# Substitutions in a minibinder against a DUF4468 domain-containing protein

The target is a DUF4468 domain-containing protein from Flavobacteriaceae.

Target sequence: MRKTLTLLAILSFLFINAQSKKGTIYLKDSTELKGLVKAKMLGGIKYKANLNSDIIHYENSQLNGYDIEREDKSVERYRFKLVQGISRKMKIVQLGKINLYSVFVTNSGSAMGMGMGAGMSLPASSGYVYFLEKNNVTIRTGAWLKKRKFNLIEDCPTLIDKIKKKEFKKKQVVDIINYYNKECV

Starting binder sequence: GLTLREQIEQEVRRRGLEALPEPKKDDVVQFFYLEFEGERIRVDLDLDFFTPAELDGEDPDPDATDYVVIVTAYVGNEADYHGYMDADQ

The predicted pose of the binder on its target:
Amino acid sequence: MRKTLTLLAILSFLFINAQSKKGTIYLKDSTELKGLVKAKMLGGIKYKANLNSDIIHYENSQLNGYDIEREDKSVERYRFKLVQGISRKMKIVQLGKINLYSVFVTNSGSAMGMGMGAGMSLPASSGYVYFLEKNNVTIRTGAWLKKRKFNLIEDCPTLIDKIKKKEFKKKQVVDIINYYNKECV
Amino acid sequence: GLTLREQIEQEVRRRGLEALPEPKKDDVVQFFYLEFEGERIRVDLDLDFFTPAELDGEDPDPDATDYVVIVTAYVGNEADYHGYMDADQ
Repeated sequence: MRKTLTLLAILSFLFINAQSKKGTIYLKDSTELKGLVKAKMLGGIKYKANLNSDIIHYENSQLNGYDIEREDKSVERYRFKLVQGISRKMKIVQLGKINLYSVFVTNSGSAMGMGMGAGMSLPASSGYVYFLEKNNVTIRTGAWLKKRKFNLIEDCPTLIDKIKKKEFKKKQVVDIINYYNKECV
Repeated sequence: GLTLREQIEQEVRRRGLEALPEPKKDDVVQFFYLEFEGERIRVDLDLDFFTPAELDGEDPDPDATDYVVIVTAYVGNEADYHGYMDADQ
């Protein structure tokens, strides 16, 4: 019992250290609410206007997004974007002619291998999965920009040539989109 | 009983076997719900389709007849699962 209480206290302390942060929530009706924001593990957020306020719960479906300020004063900006009719929370990486979003993925370590032969390995899966938005349409590109997704950047032949010549690797999604936003009209 | 992760894996496998896309189909975004410990849990899925050549970072082999599907599953605000399965022809 006492060891169990100590373990629970340690776990509770870890949750407290992932505490509410200064931020802004963006509601579906375009209302912006500044205050203290904490993302919930299973979705949605807890919002307080200030430390003395009651907690208000917002579900993901009530939100366009939210911003959270980190201790180093950098701001993580999250938006809910439709991809094939499904809403996903994404982090803004870069805004431009193409908006770039990411989702951080932790490797769960399990392979469900169905018919994959011996000697094949999973690609490196931990890191970021990327989404691109152009003309109010958001698509998934995954961990790298496959040739099958080049339609979004094909109006910039110089960039396509750089990728073909491996001046950009397909895994350099951020660099590719940064080049597009800065150099392609 | 199955853990949450095991339930997700089971449902992803069931969907993969029943809803495998035709060869060369674009990536798929979907979701489902499951019941776990009295909670209704939303699981979002991304299915990435790779030919073996693409998995190695190359252009697709036009004659390829199989695909590896890399599945990423999200629970709530966080990615919770990442794995793969073959798409049979």

All structures and binding outcomes described here come from computational prediction rather than measurement.

## Round 1: Glu9Tyr and Tyr81Thr

Together, Glu9Tyr and Tyr81Thr are predicted to improve binding. In the binder's first helix, Glu9 only grazes target Ser110 and Met112, whereas Tyr9 packs against Met112 and hydrogen-bonds to its backbone. On the fourth strand, Tyr81 rests on target Ser108 and Met112, while Thr81 forms a backbone-to-backbone hydrogen bond with target Thr106.

The pose shifts, and the backbones of binder Lys25, Asn77 and Ala79 gain hydrogen bonds to target Arg148, Met41 and Thr106, respectively. Threonine's preference for strands may encourage the pairing, but neither substitution can be credited alone. This variant becomes the parent, the design on which further substitutions are made.

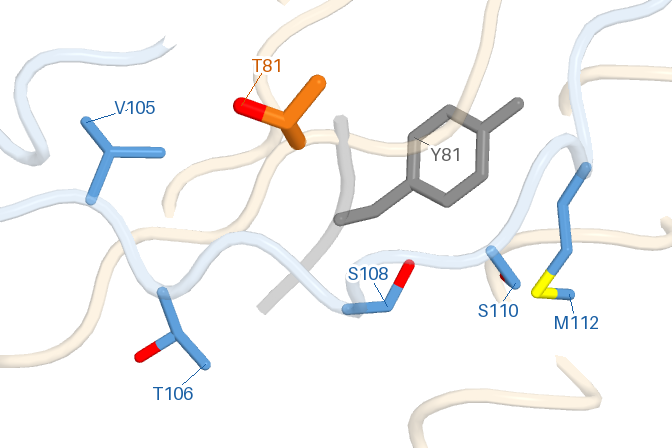
Tyr81Thr, with the old side chain in gray, the new one in orange, and target Val105, Thr106, Ser108, Ser110 and Met112 in blue. Throughout, dashed lines are the polar contacts of just the one model drawn; only those that persist from model to model count as bonds in the text.

## Round 2: Arg5Glu

Computed against the parent, Arg5Glu is negative for binding. Arg5, in the first helix, only brushes target Ser108, and Glu5 makes no lasting contact. The binder takes a different pose, which may matter more than the loss of so light a contact. The parent keeps Arg5.

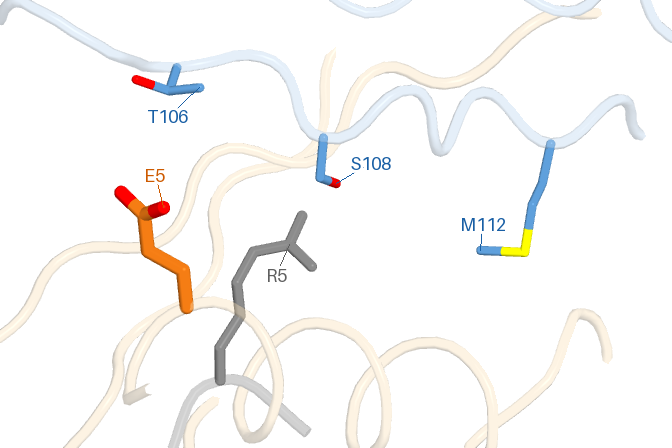
Arg5Glu beside target Thr106, Ser108 and Met112.

## Round 3: Asp46Gln and Glu54Asp

With Asp46Gln and Glu54Asp in place, the binder is expected to hold the target far more loosely. In the parent, Asp46 on the second strand forms salt bridges with target Arg88 and Arg140, and Glu54 in the second helix forms one with target Arg148.

The variant cannot be placed reliably on the target, so its contacts are unknown. Neutralizing one acid and shortening the other plausibly weakens the pairing with these arginines, although this round cannot separate the two effects. Neither substitution is kept.

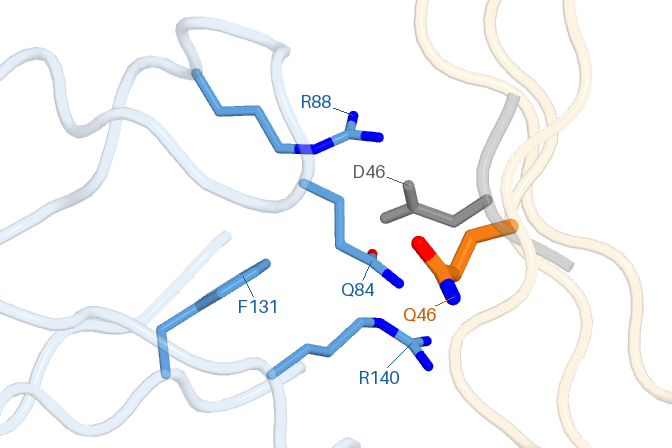
Asp46Gln with target Gln84, Arg88, Phe131 and Arg140.

## Round 4: Asp80Tyr

The Asp80Tyr variant is predicted to bind better. Asp80, on the fourth strand, skims the target from Val105 to Ser108, while Tyr80 packs against target Thr106. The ring may suit this uncharged stretch better than a carboxylate does. Elsewhere, binder Asp26 gains salt bridges to target Lys146 and Arg148, and the backbone of binder Thr81 bonds to target Ser108, although binder Lys25 loses its bond to Arg148. Tyr80 is carried forward.

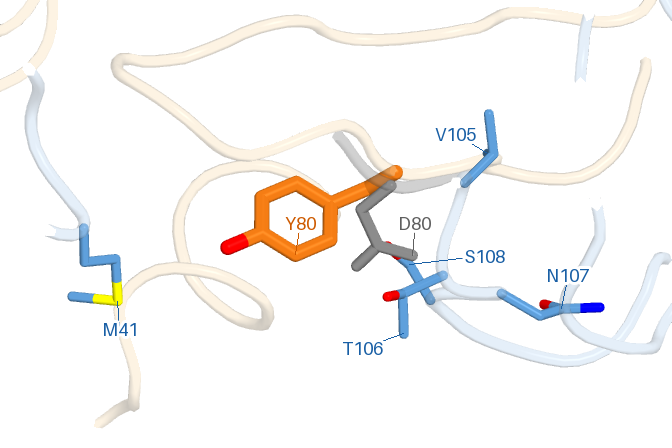
Asp80Tyr with target Met41 and Val105 through Ser108.

## Round 5: Phe50Val

Phe50Val merits attention because it improves modelled binding. On the second strand, Phe50 lies against target Trp144 and Lys146, whereas Val50 touches only the tryptophan. Binder Ile70 now also reaches Trp144, and binder Tyr9 and Pro60 pack against target Met112 and Lys147, respectively.

A compact, branched side chain may let its neighbors settle around the tryptophan. That appears to outweigh the loss of polar contacts with target Lys146 and of packing between binder Thr72 and target Val105. Val50 joins the parent.

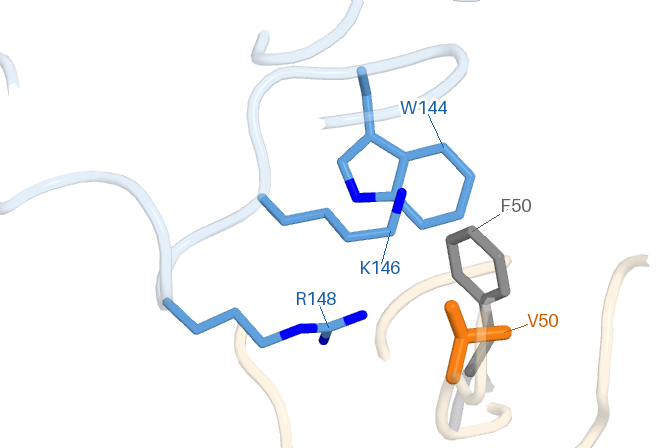
Phe50Val beside target Trp144, Lys146 and Arg148.

## Round 6: Leu55Arg and Glu58Trp

Relative to the parent, the computed effect of Leu55Arg with Glu58Trp is unfavorable. In the second helix, Leu55 lightly touches target Trp144, and Arg55 does little more. In the following loop, Glu58 forms a salt bridge with target Lys166, while Trp58 finds no stable partner. Binder Asp59 and Pro60 also let go of target Lys147.

Both substitutions make the binder less negative near target lysines, a plausible but shared explanation. The parent is unchanged.

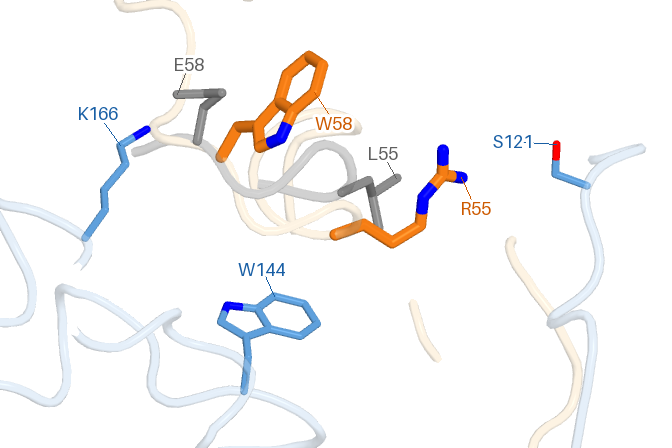
Leu55Arg and Glu58Trp with target Ser121, Trp144 and Lys166.

## Round 7: Leu47Gln

Once Leu47Gln is introduced, predicted binding loosens. The backbone of Leu47, on the second strand, hydrogen-bonds to target Arg140, which Gln47 scarcely reaches. Binder Asp59 loses target Lys147 and binder Tyr9 loses target Met112, and new packing elsewhere does not compensate. Because the bond lost at position 47 involves the main chain, leucine may act indirectly by positioning the strand. Leu47 stays.

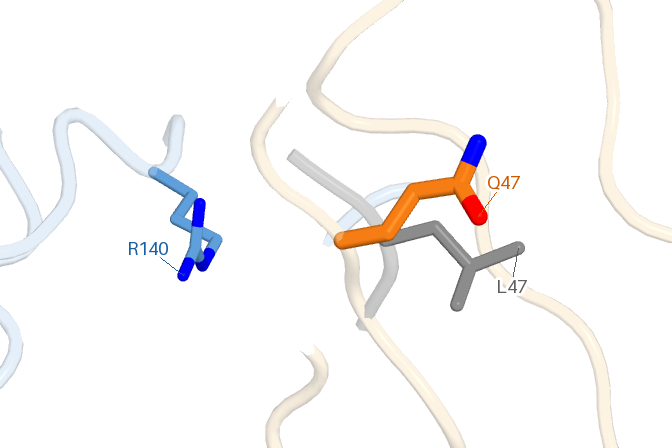
Leu47Gln beside target Arg140.

## Round 8: Arg5Leu and Leu47Phe

The variant carrying Arg5Leu and Leu47Phe is predicted to bind worse. Leu5 packs against target Met112, as Arg5 does in this parent. Phe47, like glutamine before it, loses the backbone bond to target Arg140, and binder Asp59 and Pro60 part from target Lys147. The resemblance suggests that position 47 needs leucine's shape as well as its hydrophobicity, though Arg5Leu may contribute. Both substitutions are set aside.

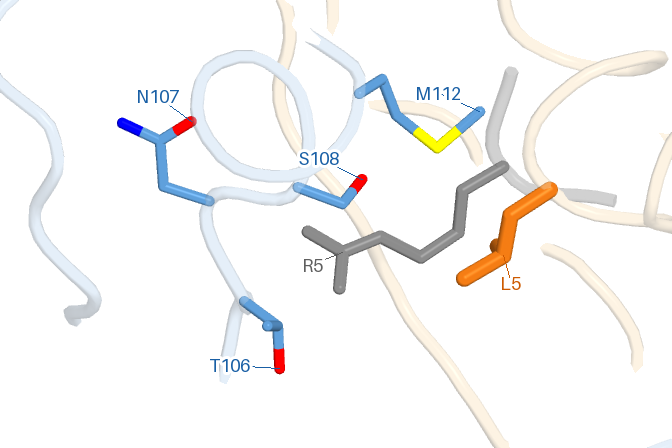
Arg5Leu with target Thr106, Asn107, Ser108 and Met112.

## Round 9: Glu54Asp

Glu54Asp alone is instructive because it severely impairs predicted binding. Glu54 forms a salt bridge with target Arg148, whereas Asp54 merely grazes target Trp144. Binder Pro60 and Ile70 also lose their packing against target Lys147 and Trp144, respectively. Aspartate keeps the charge but is one methylene shorter, so reach appears to matter here. This substitution could account for much of the loss in round 3, and the parent retains Glu54.

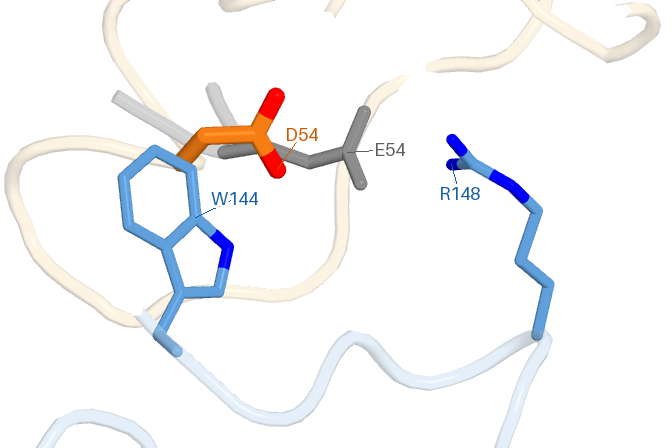
Glu54Asp beside target Trp144 and Arg148.

## Round 10: Glu6Asp and Val50Met

Computed against the parent, Glu6Asp with Val50Met is negative for binding. Glu6, in the first helix, lies against target Met112, a contact the shorter Asp6 does not sustain. Met50 keeps target Trp144 and adds Lys146, but binder Leu47, Pro60 and Ile70 lose their respective contacts with target Arg140, Lys147 and Trp144.

Methionine thus resembles the original phenylalanine, which fits a preference for a small residue at position 50, though its effect is not isolated. Neither change is retained.

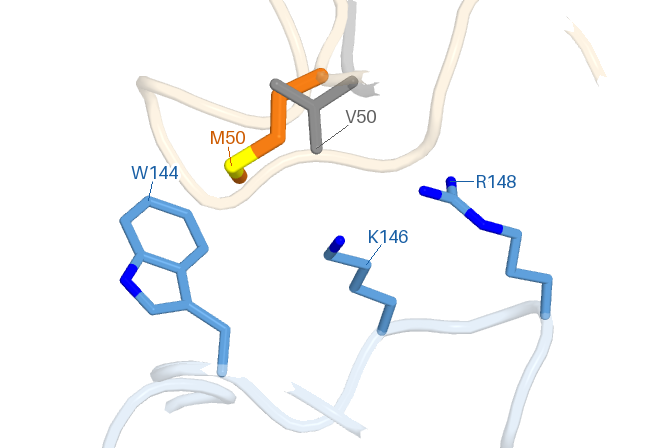
Val50Met with target Trp144, Lys146 and Arg148.

## Round 11: Arg5Ser

With Arg5Ser in place, the binder is expected to bind much as before. Arg5 packs against target Met112, while Ser5 only brushes target Ser108. Neither the long side chain nor its positive charge seems essential, but with no clear gain the parent stands.

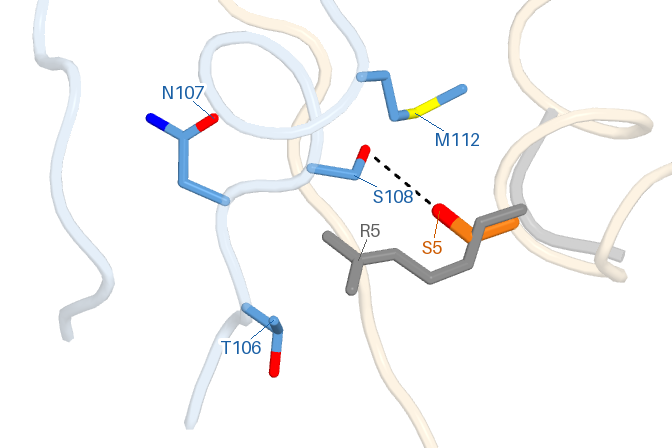
Arg5Ser with target Thr106, Asn107, Ser108 and Met112.

## Round 12: Arg13Lys

The Arg13Lys variant is predicted to bind about as well as the parent. Arg13, in the first helix, makes glancing contact with target Gly115 and Met116, and Lys13 has no persistent partner. Binder Leu55 gains packing against target Trp144 without evident benefit. A swap that conserves charge at the interface's edge probably disturbs little. Arg13 remains.

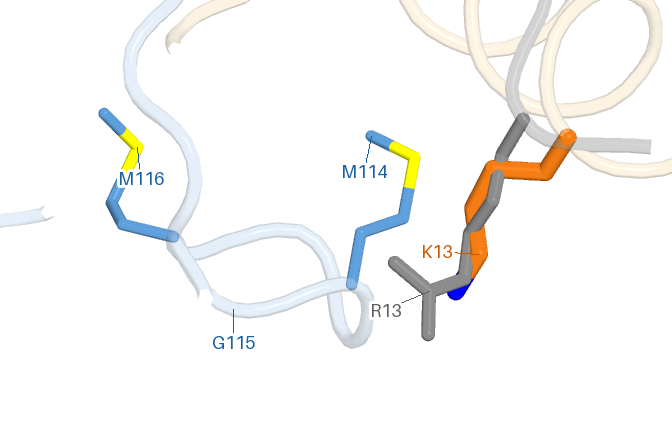
Arg13Lys near target Met114, Gly115 and Met116.

## Round 13: Asn77Leu

Asn77Leu deserves a look because it greatly weakens modelled binding. From a binder loop, Asn77 hydrogen-bonds to target Asn60 and to the backbone of target Lys40 and Gly44, while resting against target Gly43 and Lys89. Leu77 keeps the main-chain bond to target Met41 and packs along Ala39 to Met41, but its side chain cannot form hydrogen bonds. The two residues are similar in size, so the missing amide is the likely cause. Asn77 is kept.

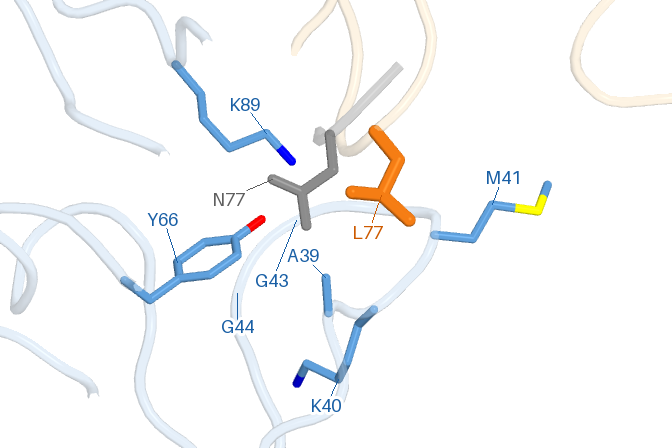
Asn77Leu among target Ala39, Lys40, Met41, Gly43, Gly44, Tyr66 and Lys89.

## Round 14: Tyr9Ile

Compared with the parent, Tyr9Ile has a positive computed effect on binding. Tyr9 lies against target Met112, whereas Ile9 packs against target Ser108. Binder Leu55 and Thr81 gain packing with target Trp144 and Asn107, respectively. The smaller hydrophobic side chain may seat the first helix more comfortably against this target loop. Ile9 is carried forward.

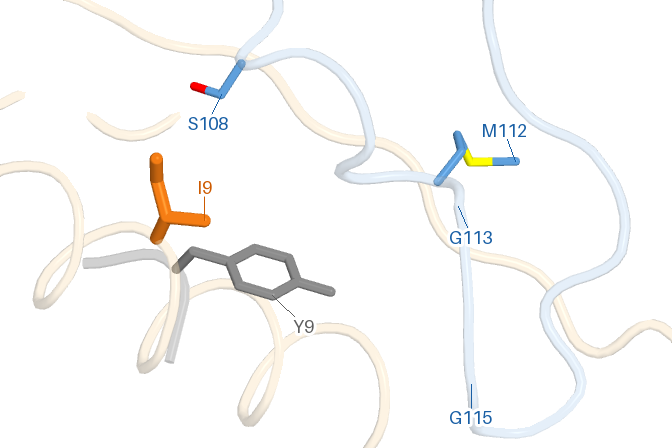
Tyr9Ile with target Ser108, Met112, Gly113 and Gly115.

## Round 15: Arg5Glu in the Ile9 background

Once Arg5Glu is added to this parent, the binder is predicted to bind more loosely. Arg5 only skims target Thr106, while Glu5 packs against target Ser108 and hydrogen-bonds to its side chain and backbone. These local gains do not explain the result.

Other contacts rearrange: binder Asp48 gains a salt bridge to target Lys146, for example, while binder Asp27, Glu54 and Thr81 lose contacts with target Arg148, Trp144 and Asn107, respectively. As in round 2, glutamate may disturb the wider fit, and it is not kept.

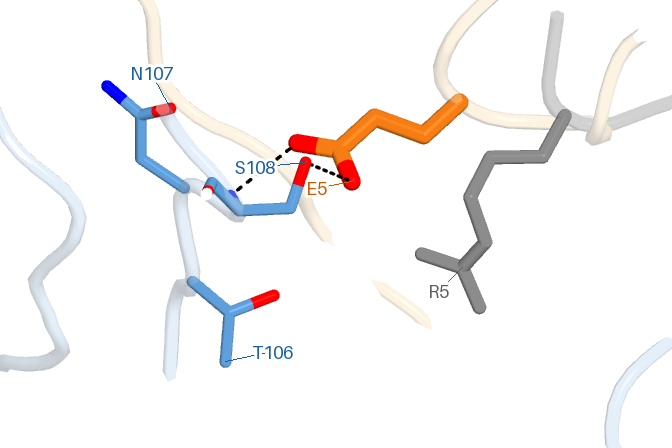
Arg5Glu beside target Thr106, Asn107 and Ser108.

## The final design and what the target favors

The best design is the round 14 variant, which is predicted to bind far better than the start. It differs from the start by Glu9Ile, Phe50Val, Asp80Tyr and Tyr81Thr.

Final binder sequence: GLTLREQIIQEVRRRGLEALPEPKKDDVVQFFYLEFEGERIRVDLDLDFVTPAELDGEDPDPDATDYVVIVTAYVGNEAYTHGYMDADQ

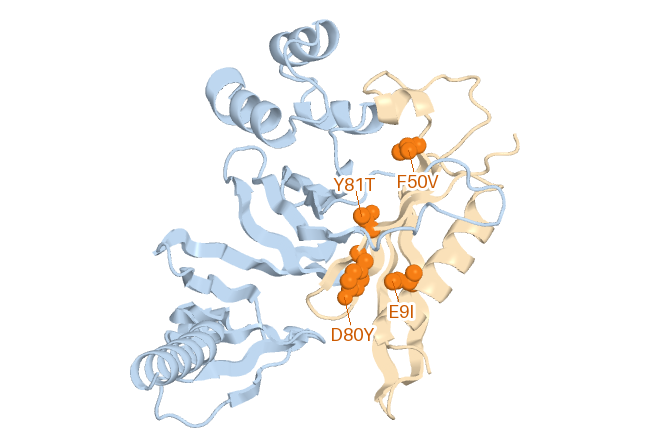
The final complex, with the target in pale blue, the binder in pale orange and the side chains that differ from the start as orange spheres.

The predictions favor acidic residues opposite the target's basic surface. Binder Asp46 pairs with target Arg88 and Arg140, while binder Asp27, Asp48, Glu58 and Asp59 form further salt bridges to target arginines and lysines. Binder position 54 strongly prefers glutamate to aspartate, although in the final model it packs against target Trp144 rather than bridging to Arg148. Binder Val50, Leu55 and Ile70 supply aliphatic packing around that tryptophan, and Leu47 appears to position the strand against target Arg140.

Elsewhere, the models favor hydrogen bonds to the target's backbone, made by the amide of binder Asn77 and by the main chain of binder Ala79 and Thr81. Tyrosine is preferred to aspartate at binder position 80, and isoleucine to tyrosine at position 9, while Ser5 and Lys13 are tolerated.

The predictions argue most strongly against shortening binder Glu54 or replacing the Asn77 amide with a hydrophobic group. They also disfavor glutamate at position 5, glutamine at position 47 and bulk at position 50. Removing the charge of Asp46 or Glu58 looks costly too, though that evidence comes only from paired substitutions.